The target is a DUF3617 family protein from Hyphomicrobiales. Its site spans several strands and loops and mixes acidic, polar and hydrophobic side chains. The binder is a nanobody (VHH) that meets this surface mainly through CDR2 and CDR3.

Target sequence: MKLIGSAILIATLMTAISGQAQSAETGGSIFGTWKGKYAESCKAVRNETTEDFLVIGKKTVKRYEGNCAITKHTSKGASHIIQFLCETEGETVRDSLNITQLNANKISIAGAGEYERCK

Starting nanobody sequence: AVQLQASGGGFVQPGGSLRLSCAASGFDFSRYYMGWFRQAPGKEREFVSAISRKGSDTYYADSVKGRFTISRDNSKNTVYLQMNSLRAEDTATYYCAANGRFLTENIGFYQYWGQGTQVTVSS

The two are predicted to dock like this:
């Protein structure tokens, strides 16, 4: 008679905790819109009045006046290597990002410095 | 052939000003981030300033903030460094450089380099 309420609550909590625990395990995701340290604000990123930003998706990397297709994503812990191909004015250029996730809202990119997540 | 031709150096007294220019040719200047670096005798080449492709963003080494201003004119394929309130420690050969990847102070990302122009600050 009292078993149903307790089981449902425990299962609901375990499911929610499992989801959150998996997300917290990596210190967050590298996917999102990222403002470089030289950009004034995330508003400047949204309005494209800064050039110092990245948008990292599952299949794409977007830079100022550049959309790139991800060809390989290698990760180990907080460290990520993303290889991608960019097309600009009919040219195809191969490039990569070496990323360290510092926390849910901050990454470091080798050579470029720290980036903050924009909401 | 890619060329970066820096000019505008010279002798100046402490507290004085100079304006450096760097004229670019042989590549699509408007697609490149530009930087200024300097090297004093017996020292490693160090970062001075960088500017984004359209000039929307600039960055300065702490030692030059408030005294130096980087700018660019994409119609003239030229990047500039205005140097005010010059000090003896600013004495160096100044180099302009280009990179196609990031606004960055990291010297290893700059792929094209000028021959430099000498700045000497002495009383």
């Amino acid at each position: 008679m009292k078993l149903i309420g307790s089981a449902i609550l425990i299962a609901t909590l375990m499911t929610a905790i499992s989801g959150q625990a998996q997300s917290a395990e990596t210190g967050g995701s590298i996917f999102g819109t990222w403002k470089g340290k030289y950009a004034e604000s995330c508003k400047a990123v949204r309005n494209e009045t800064t050039e110092d930003f990245l948008v990292i998706g599952k299949k794409t990397v977007k830079r100022y006046e550049g959309n790139c297709a991800i060809t390989k994503h290698t990760s180990k812990g907080a460290s990520h290597i993303i290889q991608f191909l960019c097309e600009t004015e009919g040219e195809t250029v191969r490039d990569s990002l070496n990323i360290t996730q510092l926390n849910a809202n901050k990454i470091s990119i080798a050579g470029a410095g720290e980036y903050e997540r924009c909401k | 052939a890619v060329q970066l031709q820096a000019s505008g150096g010279g002798f100046v007294q402490p507290g004085g000003s100079l304006r450096l220019s760097c004229a670019a040719s042989g590549f699509d200047f408007s697609r490149y981030y530009m930087g200024w670096f300097r090297q004093a005798p017996g020292k490693e080449r160090e970062f001075v300033s960088a500017i984004s492709r359209k000039g929307s963003d600039t960055y300065y080494a702490d030692s030059v903030k408030g005294r130096f201003t980087i700018s660019r004119d994409n119609s003239k394929n030229t990047v500039y460094l205005q140097m005010n309130s010059l000090r003896a420690e600013d004495t160096a050969t100044y180099y302009c450089a280009a990179n196609g990847r990031f606004l960055t102070e990291n010297i290893g990302f700059y792929q094209y380099w000028g021959q430099g122009t000498q700045v000497t600050v002495s009383s």

Residues are numbered sequentially along each chain, not by an antibody scheme. All structures and mutation effects are inferred from computational predictions, not measured. Each candidate carries a mutation in the binder and is compared with the parent sequence, the best design up to that point.

## Candidate 1

With N to D at position 106, the binder likely ranks alongside the parent sequence, which is kept. Either side chain at this CDR3 position only grazes target G111, so the added charge probably has little to act on.

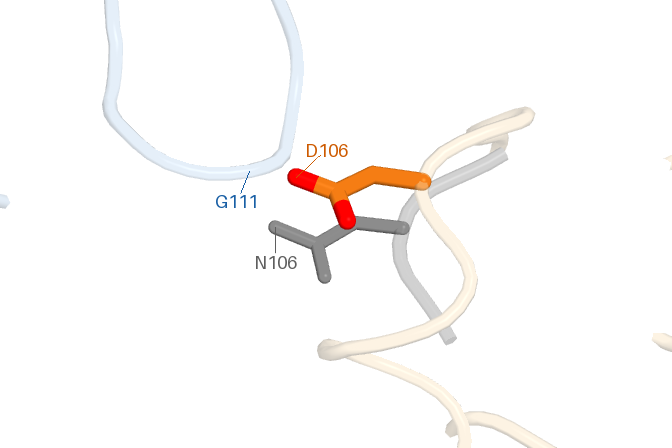
N to D at position 106 beside target G111, with the old side chain in gray, the new one in orange and the target in blue. The close-ups each come from a single predicted structure, whose polar contacts are dashed; the text follows the consensus of the predictions, so the two can differ.

## Candidate 2

For R to Q at position 53, predicted affinity is essentially flat, and the parent sequence stays. This CDR2 residue trades a hydrogen bond to the backbone of target Y64 for contact with target E65. Its own backbone still bonds to target E51, which may explain the tolerance.

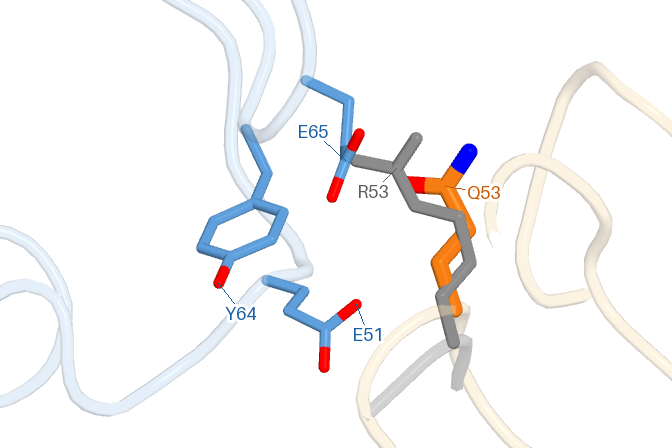
R to Q at position 53, with target E51, Y64 and E65.

## Candidate 3

Once R to T at position 101 is introduced, binding is expected to decrease. In the parent sequence, R101 of CDR3 forms a salt bridge with target D95 and a hydrogen bond to the backbone of target S96. The candidate cannot be placed reliably, but a short, neutral threonine presumably lacks the reach and charge for this role.

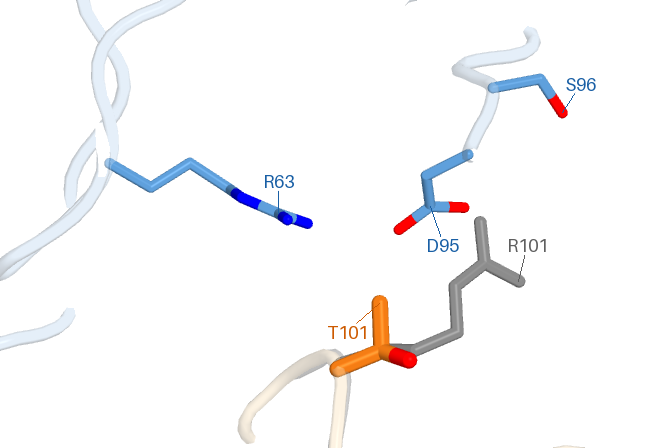
R to T at position 101, overlaid on the parent's pose, with target R63, D95 and S96.

## Candidate 4

With S to T at position 56, the binder is predicted to match the parent sequence, and the mutation is not retained. Threonine preserves the backbone and side-chain hydrogen bonds to target E51, although it no longer packs against that residue. The shared hydroxyl plausibly makes the exchange neutral.

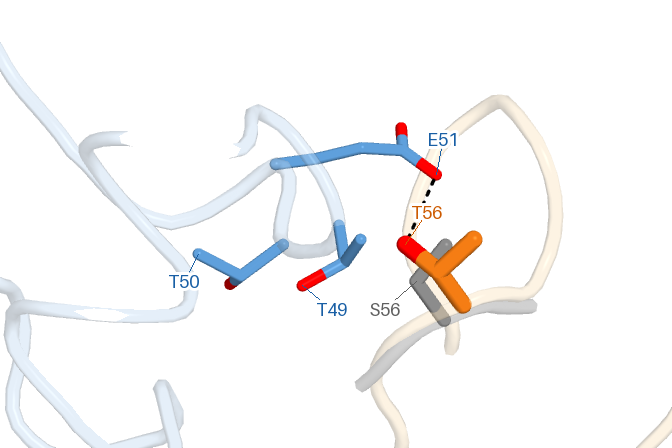
S to T at position 56, with target T49, T50 and E51.

## Candidate 5

T to N at position 104 leaves computed affinity about level, so the parent sequence stands. Both residues hydrogen-bond from CDR3 to the backbone of target G111, suggesting that either small polar side chain serves.

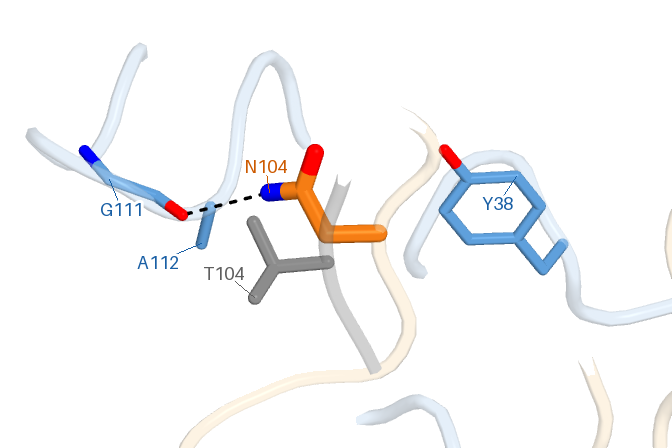
T to N at position 104, with target Y38, G111 and A112.

## Candidate 6

After E to Y at position 105, binding is expected to weaken relative to the parent sequence. Binder E105 forms a salt bridge with target K37, which an uncharged tyrosine cannot reproduce. That loss is a likely cause, although the candidate's pose is too uncertain to assign new contacts.

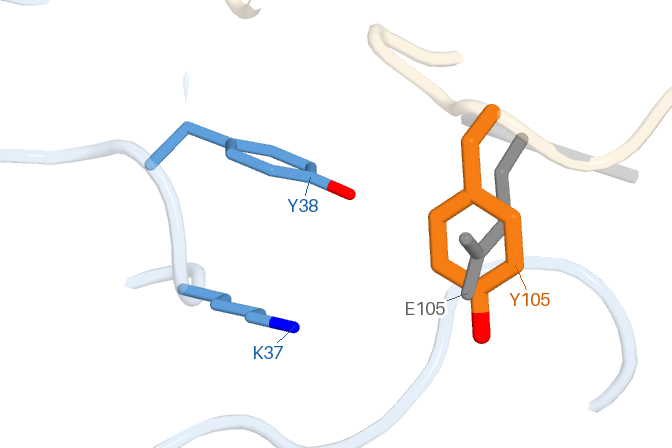
E to Y at position 105, with target K37 and Y38.

## Candidate 7

With F to S at position 109, the binder is predicted to rank far above the parent sequence. Phenylalanine rests against target G111, whereas serine hydrogen-bonds to its backbone, and binder F102 gains contact with target I109. Glycine leaves its backbone accessible to a small polar partner, and removing the ring may let CDR3 settle more closely. This candidate becomes the parent sequence.

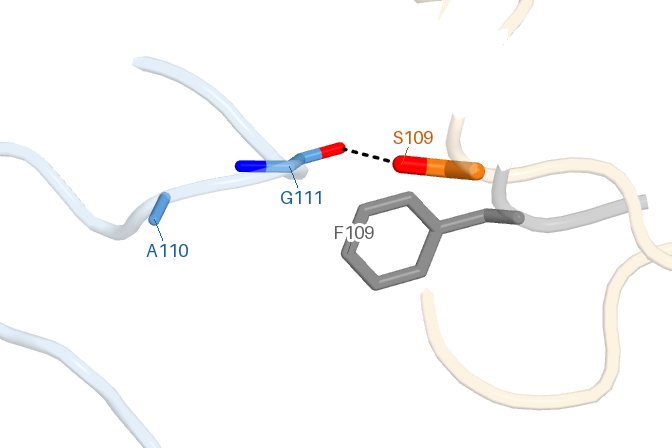
F to S at position 109, with target A110 and G111.

## Candidate 8

For D to S at position 57, predicted affinity is sharply down. Serine keeps the hydrogen bonds to target T50 and the backbone of target E51, and removes a negative charge close to E51. However, packing against T50 disappears, binder G55 and S56 lose their backbone bonds to E51, and S56 stops packing against it. Aspartate may therefore support the shape of CDR2, outweighing any repulsion.

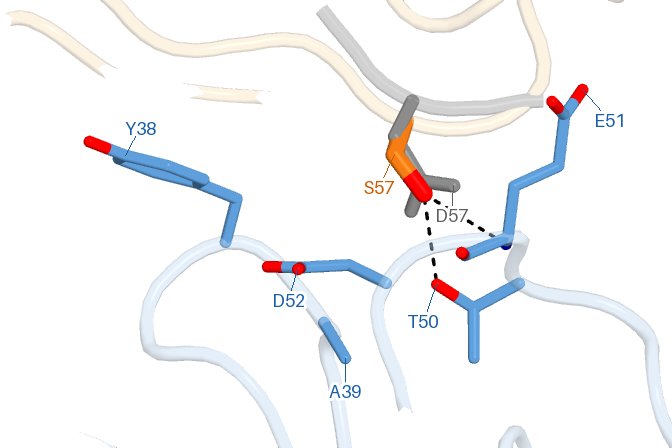
D to S at position 57, with target Y38, T50, E51 and D52.

## Candidate 9

Once F to I at position 102 is made, binding is expected to fall steeply. Binder F102 lies against target L97, I109, G111 and A112, a largely hydrophobic patch. No dependable pose emerges with isoleucine, which is also hydrophobic but probably cannot cover the patch as a broad ring does.

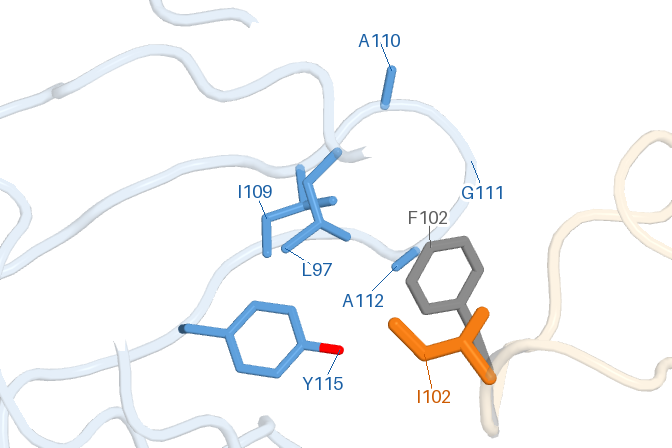
F to I at position 102, with target L97, I109, G111 and A112.

## Candidate 10

With K to Y at position 54, the binder likely ranks below the parent sequence. Tyrosine retains the backbone bond to target E51 and the packing against target E51 and Y64, and adds packing and a hydrogen bond with target E65. These contacts do not explain the decline, though losing a positive charge near acidic residues may contribute.

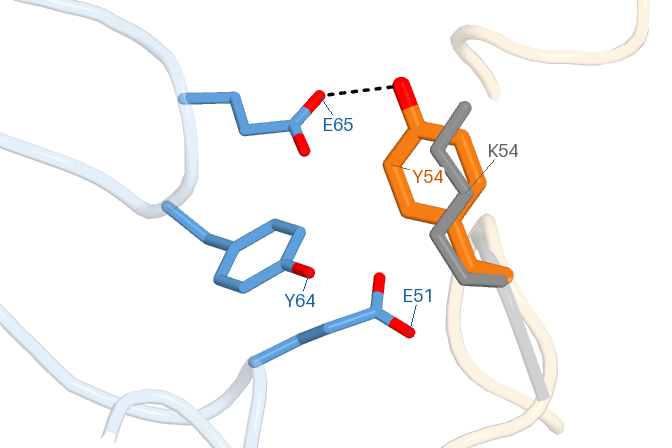
K to Y at position 54, with target E51, Y64 and E65.

## Candidate 11

S to R at position 52 sends computed affinity far down. Arginine still touches target E51 but lacks serine's hydrogen bond to it, and binder G55 and S56 lose their backbone bonds to the same glutamate. Binder R53 exchanges its bond to the backbone of target Y64 for a salt bridge with target E65. Despite its complementary charge, arginine appears too large for this part of CDR2.

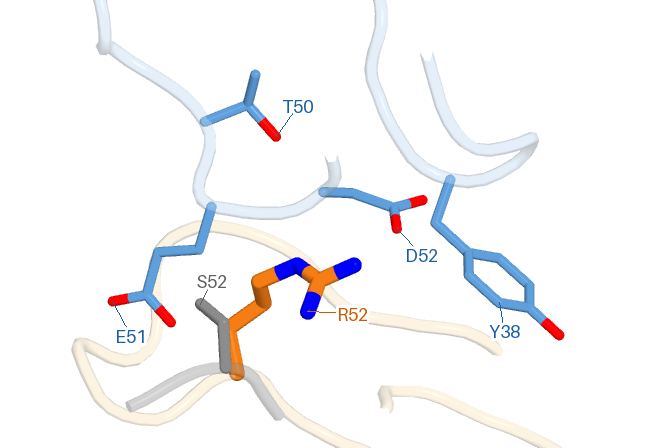
S to R at position 52, with target Y38, T50, E51 and D52.

## Candidate 12

Following K to W at position 54, binding is expected to decrease greatly. Tryptophan keeps lysine's contacts with target E51 and Y64, while binder R53 gives up its bond to the Y64 backbone and pairs with target E65. As with tyrosine, the position's own contacts offer no explanation, and lost charge or aromatic bulk may be responsible.

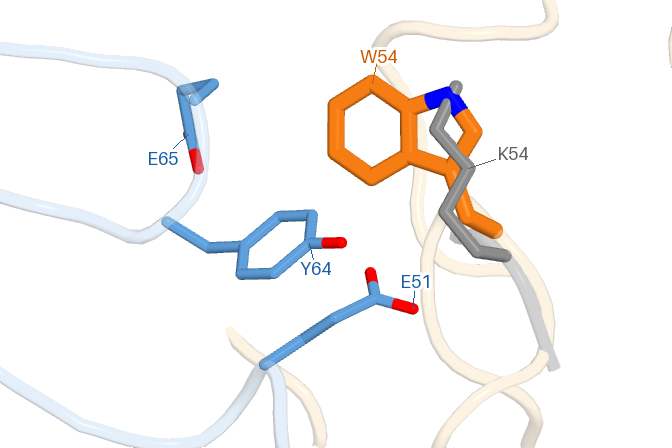
K to W at position 54, with target E51, Y64 and E65.

## Candidate 13

With S to T at position 52, the binder is predicted to rank below the parent sequence. Both residues hydrogen-bond to target E51 and pack against it, so the contacts reveal no cause. Taken with the arginine result, this suggests a tight space where even an extra methyl group carries a cost.

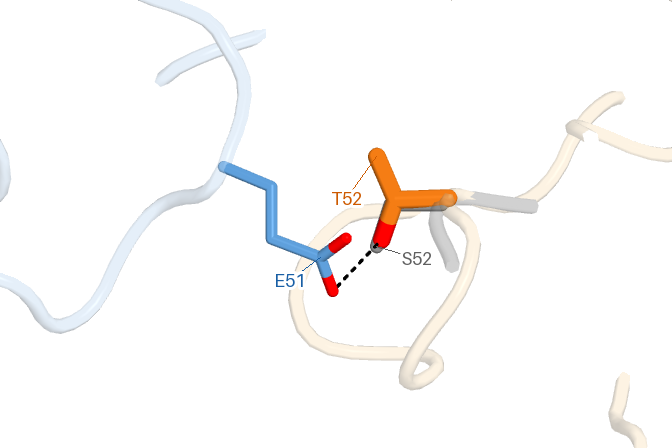
S to T at position 52, with target E51.

## Candidate 14

For S to Y at position 109, modelled affinity is down. Tyrosine still hydrogen-bonds to the backbone of target G111 and adds packing there, but binder F102 loses contact with target L97 and I109, as does binder L103 with target D52. Since phenylalanine also ranks below serine, a ring here probably hinders the seating of CDR3.

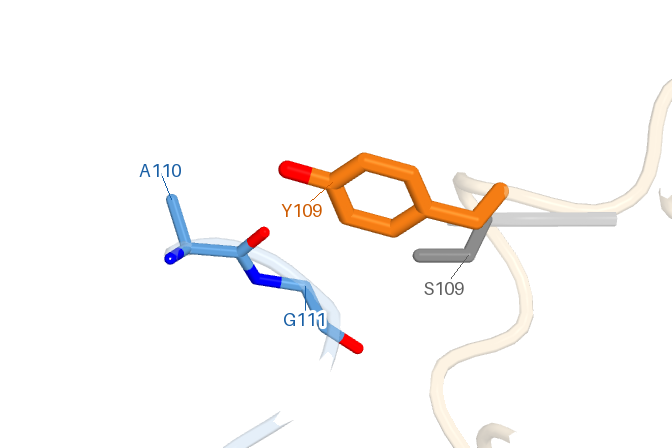
S to Y at position 109, with target A110 and G111.

## Candidate 15

Once S to L at position 56 is introduced, binding is expected to increase. Leucine gives up the side-chain hydrogen bond to target E51, keeps the backbone one, and extends its packing from E51 to target T49, T50 and Y64. Binder K54 no longer touches Y64. The broader nonpolar contact, which neither serine nor threonine provides, appears to outweigh these losses, and the mutation is carried forward.

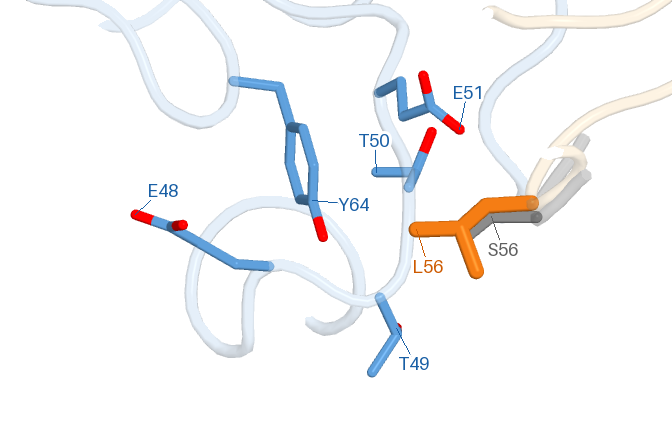
S to L at position 56, with target T49, T50, E51 and Y64.

## Final design and target preferences

The best design is candidate 15, which combines F to S at position 109 with S to L at position 56. It is predicted to rank far above the starting nanobody, with moderate confidence in the modelled interface.

Final sequence: AVQLQASGGGFVQPGGSLRLSCAASGFDFSRYYMGWFRQAPGKEREFVSAISRKGLDTYYADSVKGRFTISRDNSKNTVYLQMNSLRAEDTATYYCAANGRFLTENIGSYQYWGQGTQVTVSS

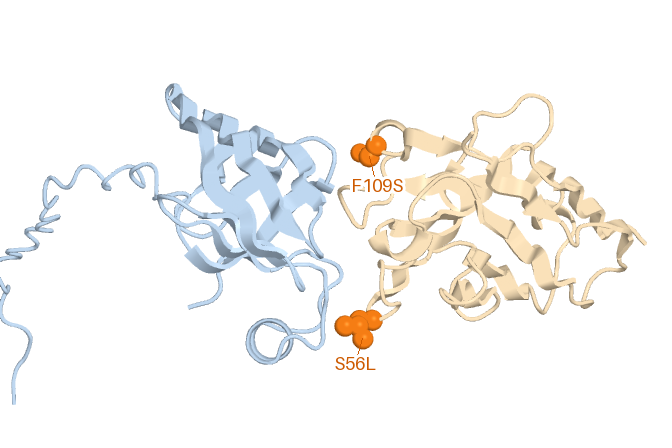
The final complex, with the target in pale blue, the binder in pale orange and side chains that differ from the start as orange spheres.

The predictions favor a CDR2 that surrounds target E51 with hydrogen bonds, largely from its backbone. On the binder, they prefer a small serine at 52, lysine over aromatic residues at 54, leucine for broad packing at 56, and aspartate at 57 despite the nearby like charge.

In CDR3, they favor an aromatic F102 against the patch around target L97 and I109, with binder R101 and E105 opposite target D95 and K37, respectively. Binder position 109 is best served by a small polar residue that bonds to the backbone of target G111. Binder positions 53, 104 and 106 tolerate the polar replacements tried. Binder R31 (against target T88, E89 and E91) and binder Y59 and L103 (against target Y38) also line the interface but are untested.

The predictions disfavor added bulk at binder position 52, rings at 54 or 109, serine at 57, and loss of the ring at 102 or the charges at 101 and 105. More generally, they suggest judging a side chain by what happens to its neighbors' contacts as well as its own.